Target: nicotinamide-nucleotide amidohydrolase PncC from Pseudomonadota (possibly one domain of it), sequence: MKALQKLSQKLGEHLNHHNLILTTAESCTGGGVSAAITDIAGSSAWFDRAFITYSNEAKMEMLGVAEPTLVSHGAVSEETVIEMVQGAIKHSSANIGVSISGIAGPGGGSTEKPVGTVCFAWADENSWLKVATYHFDGDRAEVRHQAVEVAMKVLYEELEQRSTYSG
Starting binder, a nanobody numbered sequentially from its first residue: QVQLVQSGGGLVQAGGSLRLSCAASVRDFNFYDLGWYRQAPGKQRELVADINFFGSTNYADSGKGRFTISRDNAKNTVYLQMNRLKPEDTAVYYCHAQSVVSGGEEAWGQGTQVTVSS

Computed backbone of the complex, before any changes:
Amino acid sequence: MKALQKLSQKLGEHLNHHNLILTTAESCTGGGVSAAITDIAGSSAWFDRAFITYSNEAKMEMLGVAEPTLVSHGAVSEETVIEMVQGAIKHSSANIGVSISGIAGPGGGSTEKPVGTVCFAWADENSWLKVATYHFDGDRAEVRHQAVEVAMKVLYEELEQRSTYSG
Amino acid sequence: QVQLVQSGGGLVQAGGSLRLSCAASVRDFNFYDLGWYRQAPGKQRELVADINFFGSTNYADSGKGRFTISRDNAKNTVYLQMNRLKPEDTAVYYCHAQSVVSGGEEAWGQGTQVTVSS
């Protein structure tokens, strides 16, 4: 079993155990997270939907990302992914989510946000919010793959921690 | 640099009500977790209520059922509505803001005195 499929299976077990339903808001990963999730038979028990918001217009229309946020901080920003995950939870039946926006390359980078820059937000519908910016090495495919791994691994680690303290 | 300006305190008789306000000088107010704390003479500062960026609220037992925190993102303002005030609520009240982004700012308001007379 590939490492990503094993991670998805373990994540699904935790989501199911905690009565959590996952949603995703993806940009640069293009559906890679939802593909890894749906590779697992029975994932409909813990996964609701994915929003693939590749343009700024899609982020605004589908997820309610504010235009001032995009103007002030850009699509690849912690502020944007926070609004993306808020919107994904709000516009779905899910109670936990992850959002991703980044620069997979080979173009699109700048001095401030070089190729490989990927922003993430994880949230539940209560009080949990985690935000992070990663700088991945590699080509477009490698950046996208690493982003999928991080998105799922952070969720898994959070739920593992909740099981440890509640148990 | 985040500046928090508080208003709405003062002297009130027991059983009365006050509404505290805290206006923030920030561009990205909706990316802040906000809270109200208080400090009575000789005591440590304690949480009264908080409201996160997502709108979820949390209340300390001392004010639960009597106090309501709310936020108005359009006006960059957080409020604390305090009802059925008791002499034990006498304290300096502080608003607090914490940015949710990495490396983000934390700020405290200047404090406002609330005095509840018998």
Every structure and every outcome below is a structure prediction model's opinion of the interface; nothing here was measured in a lab.

Variant Asn30Gln/Phe31His/Phe53Leu behaved as an improved binder in the prediction, so it became the parent sequence. Positions 30 and 31 sit in the binder's CDR1, and position 53 in CDR2. Asn30 had hydrogen bonded to the target's Glu83, on a helix, while Gln30 only grazed Thr69 and Glu83. Phe31 had packed against Glu79, Ile82 and Glu83 of the target; His31 kept Glu79, hydrogen bonded to Glu83 and lost Ile82. Phe53 had covered Ile82, Gln86 and the strand residue Leu129, whereas Leu53 touched only Leu129. Nearby, binder Phe54 picked up Leu129, and Ser56 lost its hydrogen bond to the backbone of Asn126. At least as much was lost as gained, so the contacts don't explain the improvement, and the three substitutions can't be separated.

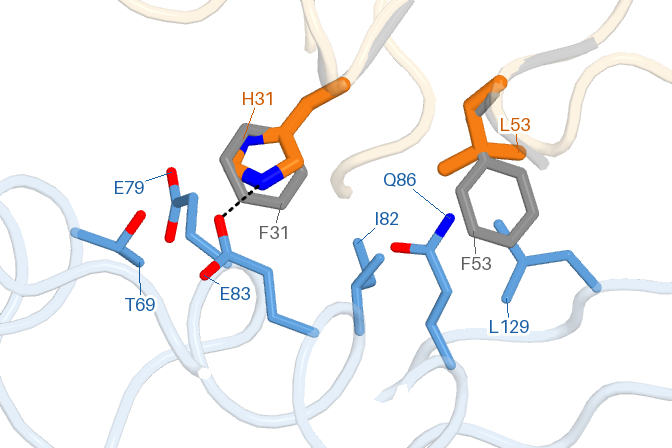
Close-up of Phe31His and Phe53Leu, old side chains in gray and new ones in orange, with target residues Thr69, Glu79, Ile82, Glu83, Gln86 and Leu129 in blue. Dashes in these pictures mark polar contacts in a single prediction; a bond that most other predictions lack is treated as absent in the text.

Should Phe54Tyr be adopted, the prediction is that the target will be held much more weakly. The parent sequence stayed as it was. Phe54, in CDR2, had packed against the target's Gln86, Ala123 and Leu129, a largely nonpolar patch. With Tyr54 the model no longer placed the binder reliably, so there are no new contacts to read. Tyrosine is phenylalanine plus a hydroxyl group, so my inference is that this spot tolerates the added polarity or bulk poorly.

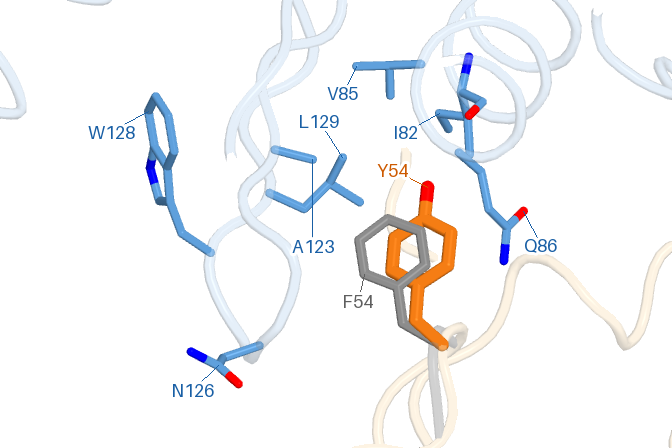
Close-up of Phe54Tyr, laid onto the earlier design's pose, with target residues Ile82, Val85, Gln86, Ala123, Asn126, Trp128 and Leu129.

The Ser56Thr variant will presumably show predicted binding on par with the parent sequence, and it was not carried forward. Ser56 is also in CDR2, and in the parent it made only slight contact with Asn126 and Ser127, on a loop of the target. Thr56 packed against Asn126, and its side chain hydrogen bonded to that residue's backbone. On paper that is a better set of contacts, yet the predicted binding hardly moved. Perhaps a polar contact at this spot, where water can compete, adds little.

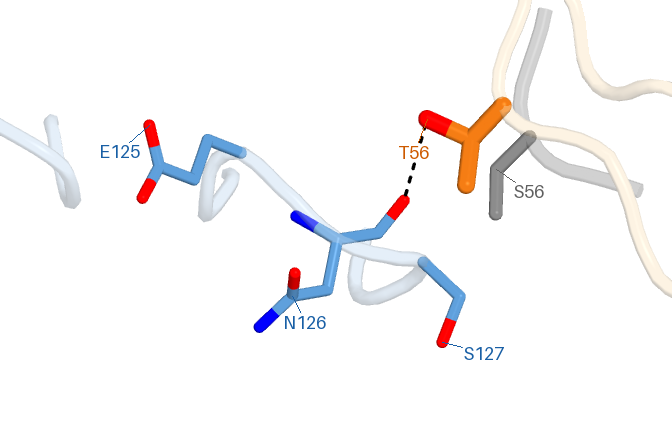
Close-up of Ser56Thr, with target residues Glu125, Asn126 and Ser127.

Variant Arg27Lys/Asp33Asn/Ser56Leu/Ser102Thr behaved as an improved binder by the model's estimate, and it became the new parent sequence. The clearest change was at position 56, where Leu56 packed against the target's Asn126 and Ser127 while Ser56 had only brushed them. In CDR3, Thr102 kept both hydrogen bonds that Ser102 had made to the target's Glu78, one from its backbone and one from its side chain. In CDR1, Lys27 came into faint contact with the target's Ser72, and position 33 had no steady contact before or after. The larger nonpolar side chain at 56 may have helped by covering more of the loop, but four substitutions arrived together and none can be given the credit.

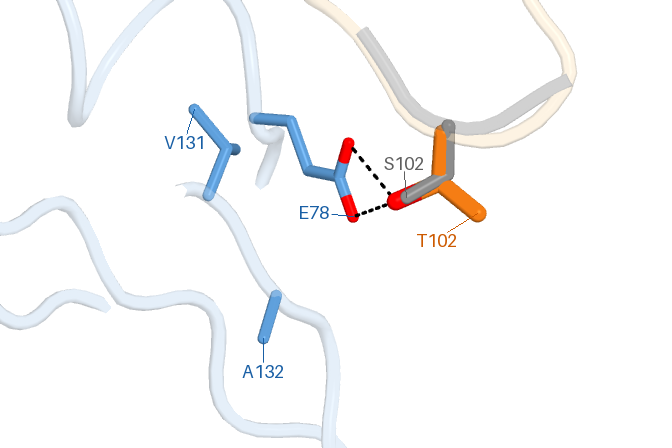
Close-up of Ser102Thr, with target residues Glu78, Val131 and Ala132.

Should Asp28Pro/Leu53Phe/Phe54Asn/Thr102Val be adopted, the target will be held much more weakly, or so the model predicts. The parent sequence was kept. In the parent, CDR1 residue Asp28 hydrogen bonded to the target's His73 and packed against it, Leu53 sat on Leu129, Phe54 covered Gln86, Ala123 and Leu129, and Thr102 held Glu78. The mutant had no trustworthy pose, so none of the new contacts can be described. One plausible factor is that Pro28 and Val102 both lack the polar side chain groups that had been hydrogen bonding, but the substitutions can't be told apart here.

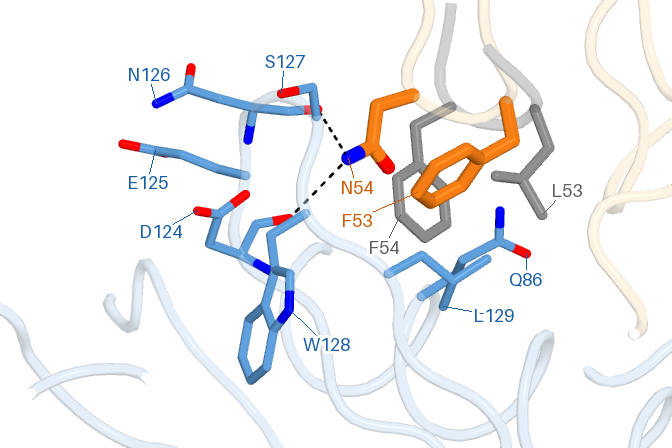
Close-up of Leu53Phe and Phe54Asn, with target residues Gln86, Asp124, Glu125, Asn126, Ser127, Trp128 and Leu129.

The Leu53Lys variant is predicted to show much weaker binding than the parent sequence, which therefore remained in place. This was a single substitution, so the predicted drop belongs to it alone. Leu53 had packed against the target's Leu129, one nonpolar side chain against another. With Lys53 the model could not settle on a placement. The likely reason is that a charged side chain is a poor partner for leucine.

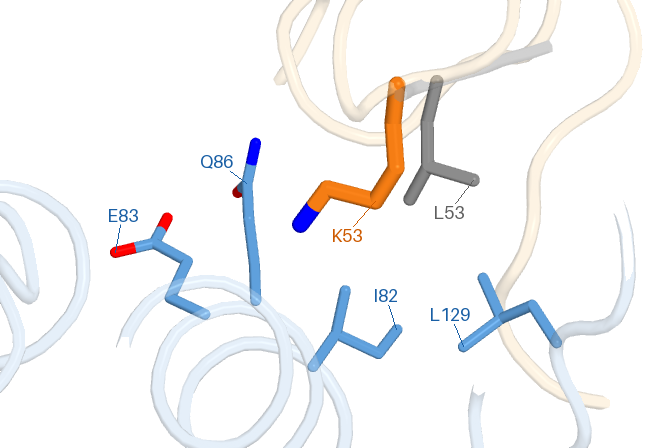
Close-up of Leu53Lys, with target residues Ile82, Glu83, Gln86 and Leu129.

Variant Asn52Ala/Leu56Ser/Val100Gly behaved as a badly compromised binder in the prediction, and the parent sequence was unchanged. Asn52, in CDR2, had touched the target's Asn126 and Ser127 only lightly, Leu56 had packed against the same two residues, and CDR3's Val100 had packed against Leu129. The mutant's pose was too uncertain to read. All three substitutions shrink the side chain, so a loss of contact surface is a reasonable guess. Ser56 had been present in earlier designs that the model did place, which suggests it was not solely to blame.

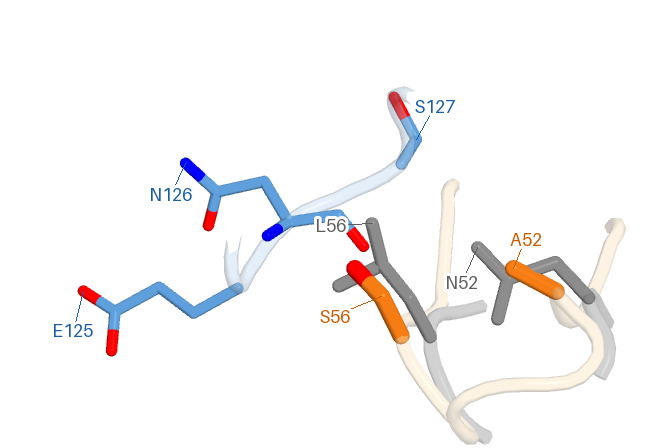
Close-up of Asn52Ala and Leu56Ser, with target residues Glu125, Asn126 and Ser127.

Should Asn52Arg be adopted, the target will be held more weakly, according to the model's prediction. The parent sequence kept Asn52. Where Asn52 had lightly touched the target's Asn126 and Ser127, Arg52 touched only Ser127, and just as lightly. The neighboring Leu53 also lost its packing on Leu129. I'd infer that the long, charged arginine disturbed its surroundings without earning a solid contact of its own.

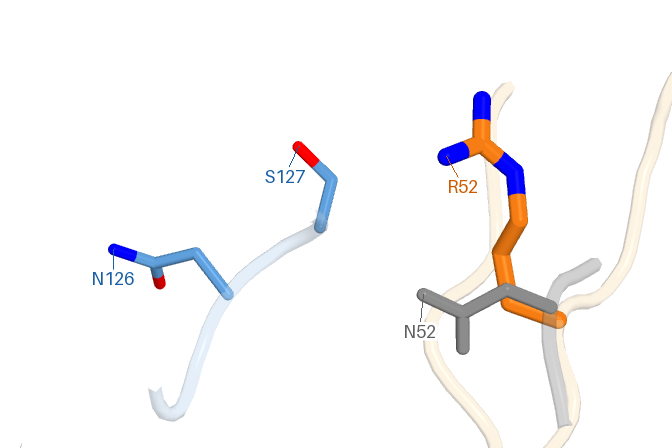
Close-up of Asn52Arg, with target residues Asn126 and Ser127.

The His31Phe variant is predicted to show much stronger binding than the parent sequence, and it took over as the new parent. His31 had packed against the target's Glu79 and Glu83 and hydrogen bonded to Glu83. Phe31 gave up that hydrogen bond but kept both packing contacts and added Ile82. Binder Phe54 changed partners too, gaining Ile82 and losing Ala123. The natural inference is that a nonpolar ring suits Ile82 better than the more polar histidine ring does. As a single substitution, this is a clean comparison.

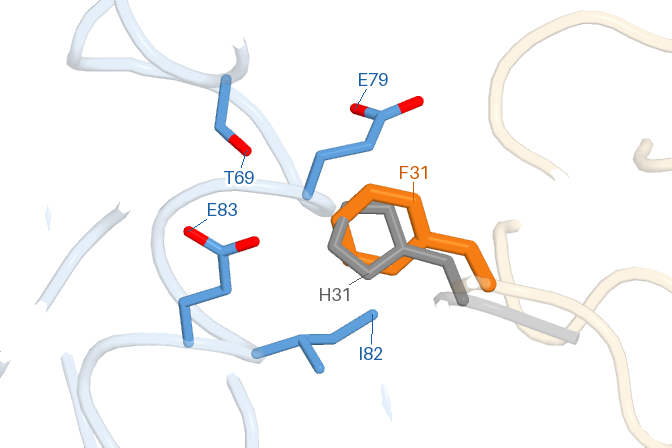
Close-up of His31Phe, with target residues Thr69, Glu79, Ile82 and Glu83.

Variant Phe31Met behaved as a compromised binder in the model's view, so Phe31 stayed in the parent sequence. Met31 packed against the same three target residues, Glu79, Ile82 and Glu83, so the contact list doesn't explain the drop. Methionine is nonpolar and fairly large but has no ring, and its chain is flexible. The loss of the rigid aromatic ring is my best guess.

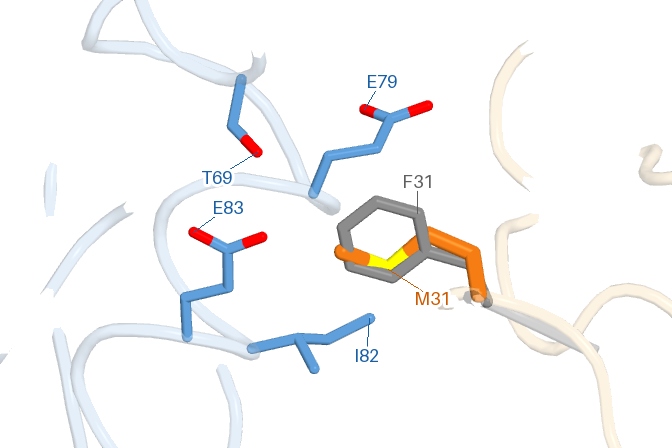
Close-up of Phe31Met, with target residues Thr69, Glu79, Ile82 and Glu83.

Should Phe31Leu be adopted, the model expects that the target will be held much more weakly. The parent sequence was retained. Leu31 still packed against the target's Glu79 and Ile82 but no longer reached Glu83. Some contacts moved the other way: Gln30 formed a hydrogen bond to Glu83, and Phe54 swapped Ile82 for Ala123. These didn't rescue the prediction. Leucine is smaller than phenylalanine and has no ring, so it probably fills this site less well.

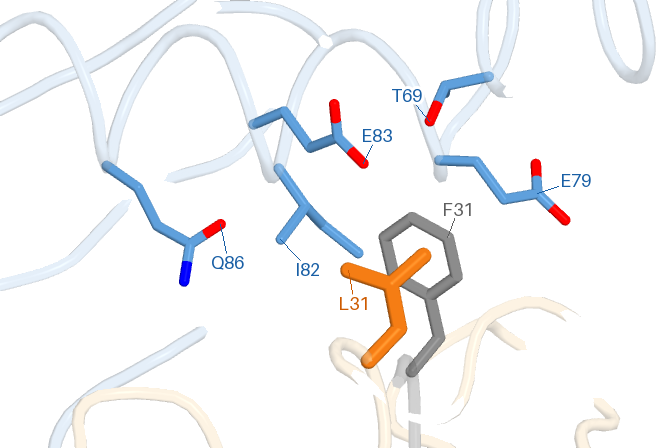
Close-up of Phe31Leu, with target residues Thr69, Glu79, Ile82, Glu83 and Gln86.

The Val100Tyr variant is expected to show much weaker binding than the parent sequence in the model's terms, and Val100 was kept. Tyr100 packed against the target's Leu129 just as Val100 had, and Phe54 gained a contact with Leu129 as well. The contacts alone would not have suggested such a large drop. Tyrosine is far bulkier than valine, so crowding in this part of CDR3 is possible, though the contacts don't show it.

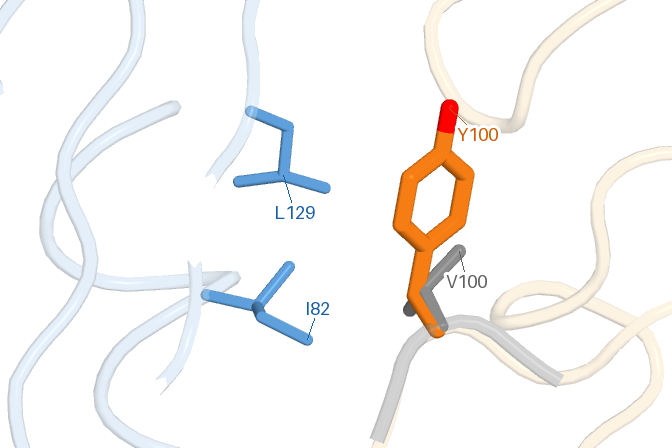
Close-up of Val100Tyr, with target residues Ile82 and Leu129.

Variant Lys27Arg/Phe31Tyr/Asn33Thr/Thr102Ser behaved as a compromised binder in the prediction, and it was not carried forward. Tyr31 hydrogen bonded to the target's Thr69 and Glu83 and still packed against Glu79, but it lost the packing that Phe31 had on Ile82 and Glu83. Arg27 lost the faint touch on Ser72, position 33 again made no steady contact, and Ser102 kept both hydrogen bonds to Glu78. Phe54 gained Leu129. Trading nonpolar packing for polar contacts at position 31 may have cost something, but the four substitutions came as a set.

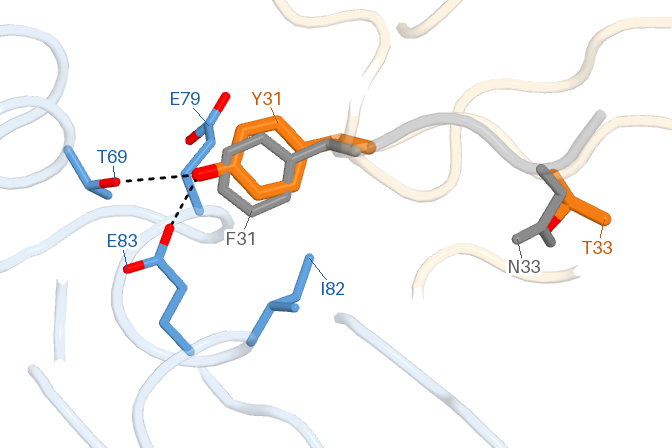
Close-up of Phe31Tyr and Asn33Thr, with target residues Thr69, Glu79, Ile82 and Glu83.

Should Ser99Gly be adopted, the target will be held more tightly, by the model's prediction, and the mutant became the new parent sequence. Position 99 is in CDR3, and neither Ser99 nor Gly99 had a steady contact with the target. The contacts therefore don't explain the gain. Glycine has no side chain and gives a loop more freedom, which might let its neighbors settle better, but that is only a guess.

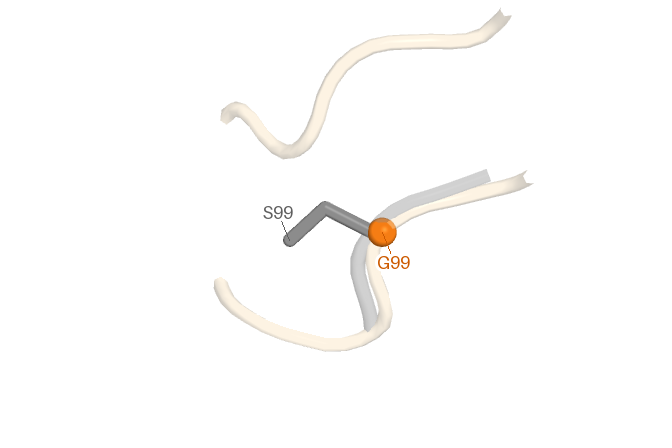
Close-up of Ser99Gly, with no target residue close enough to be drawn.

The Phe54Asn variant is predicted to show much weaker binding than the parent sequence, so Phe54 remained. Phe54 had packed against the target's Ile82 and Gln86. Asn54 hydrogen bonded to Gln86 instead, and the whole pose shifted. This time the substitution was made alone, so the predicted loss is its own. The inference is that one polar contact couldn't replace the nonpolar surface of the ring.

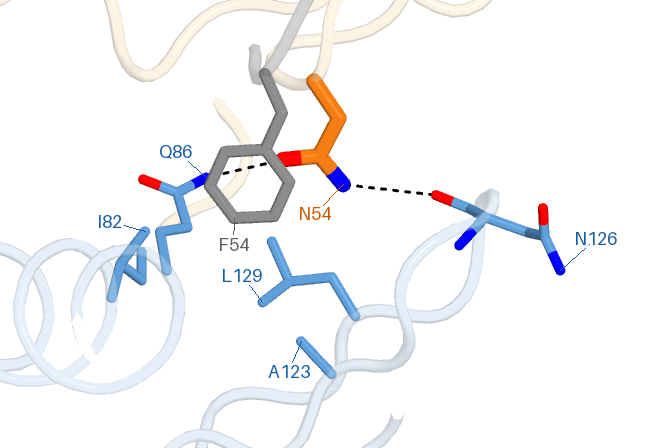
Close-up of Phe54Asn, with target residues Ile82, Gln86, Ala123, Asn126 and Leu129.

Variant Phe54Leu/Val101Ile/Thr102Ser behaved as a compromised binder in the model's estimate, leaving the parent sequence as it was. Leu54 kept its packing on the target's Gln86 but lost Ile82. In CDR3, Ile101 packed against Glu78 and Glu79 just as Val101 had, and Ser102 preserved both hydrogen bonds to Glu78. The visible loss was at position 54, where leucine is smaller than phenylalanine, but with three substitutions together that remains a suspicion.

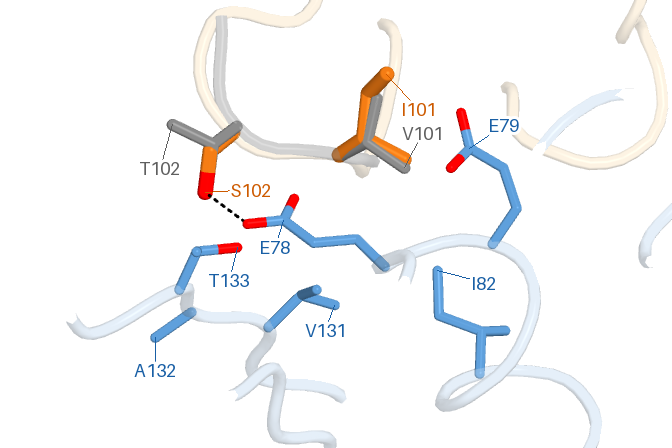
Close-up of Val101Ile and Thr102Ser, with target residues Glu78, Glu79, Ile82, Val131, Ala132 and Thr133.

Should Leu53Asp be adopted, the prediction is that the target will be held much more weakly, and the parent sequence kept Leu53. Leu53 had packed against the target's Leu129, and with Asp53 the model gave no dependable pose. The probable reason is that a negatively charged side chain makes a poor neighbor for a nonpolar leucine.

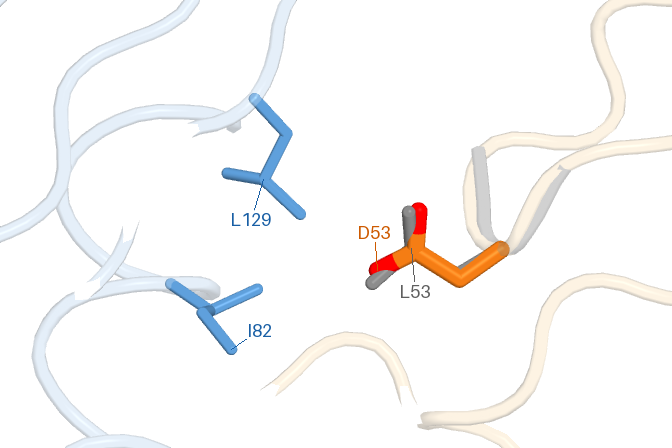
Close-up of Leu53Asp, laid onto the earlier design's pose, with target residues Ile82 and Leu129.

The overall best was therefore the Ser99Gly mutant, predicted to bind much better than the starting nanobody, with a confidently modelled interface: QVQLVQSGGGLVQAGGSLRLSCAASVKDFQFYNLGWYRQAPGKQRELVADINLFGLTNYADSGKGRFTISRDNAKNTVYLQMNRLKPEDTAVYYCHAQGVVTGGEEAWGQGTQVTVSS

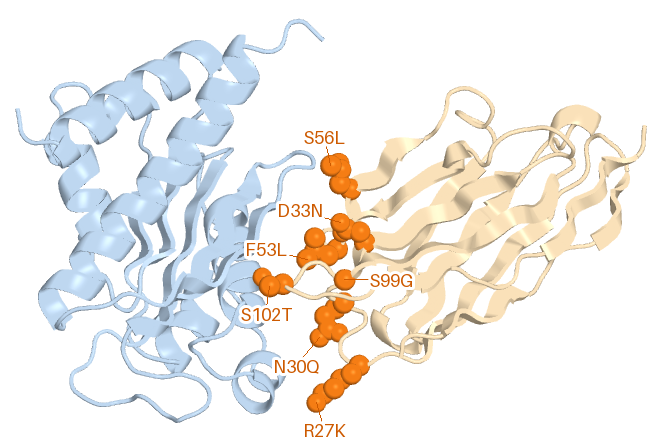
The whole final complex, with the target in pale blue, the binder in pale orange, and the side chains that differ from the start as orange spheres.

So what does this target want from a binder? The predictions favor nonpolar side chains over the target's Ile82 and Leu129, with polar contacts around them.

Position 31 wants phenylalanine. Histidine, methionine and leucine all came out weaker in direct computed comparisons, and tyrosine was part of a weaker set. Position 54 also wants phenylalanine: tyrosine and asparagine were each predicted to be much worse on their own, and leucine appeared in a weaker group. Position 53 wants an uncharged, nonpolar side chain. Leucine served well, while lysine and aspartate each cost the model its confident pose. The starting phenylalanine was workable there, and its replacement was never tested alone.

At position 100, a modest nonpolar side chain such as valine is favored. Tyrosine was predicted to be much worse, and glycine was in a group that failed badly. Leucine at position 56 covers the Asn126 and Ser127 loop and came in with an improved group, but its own share is unknown; serine and threonine were about equal there. Position 52 is best left as asparagine, since arginine weakened the prediction.

The polar side of the interface rests on Asp28, which hydrogen bonds to His73, and on residue 102, which holds Glu78. Threonine and serine made the same hydrogen bonds at 102, so a hydroxyl looks useful, though neither position was tested alone. Val101 packs against Glu78 and Glu79, and isoleucine kept those contacts within a weaker group. Glycine at position 99 is favored for reasons the contacts don't reveal.

What to avoid, then, is charge at position 53, polar replacements for the phenylalanine at 54, and bulk at position 100. It's also wise not to judge a substitution by its contacts alone: Phe31Met kept every packing contact and was still predicted to be weaker, while Ser56Thr gained contacts and was predicted to be no better.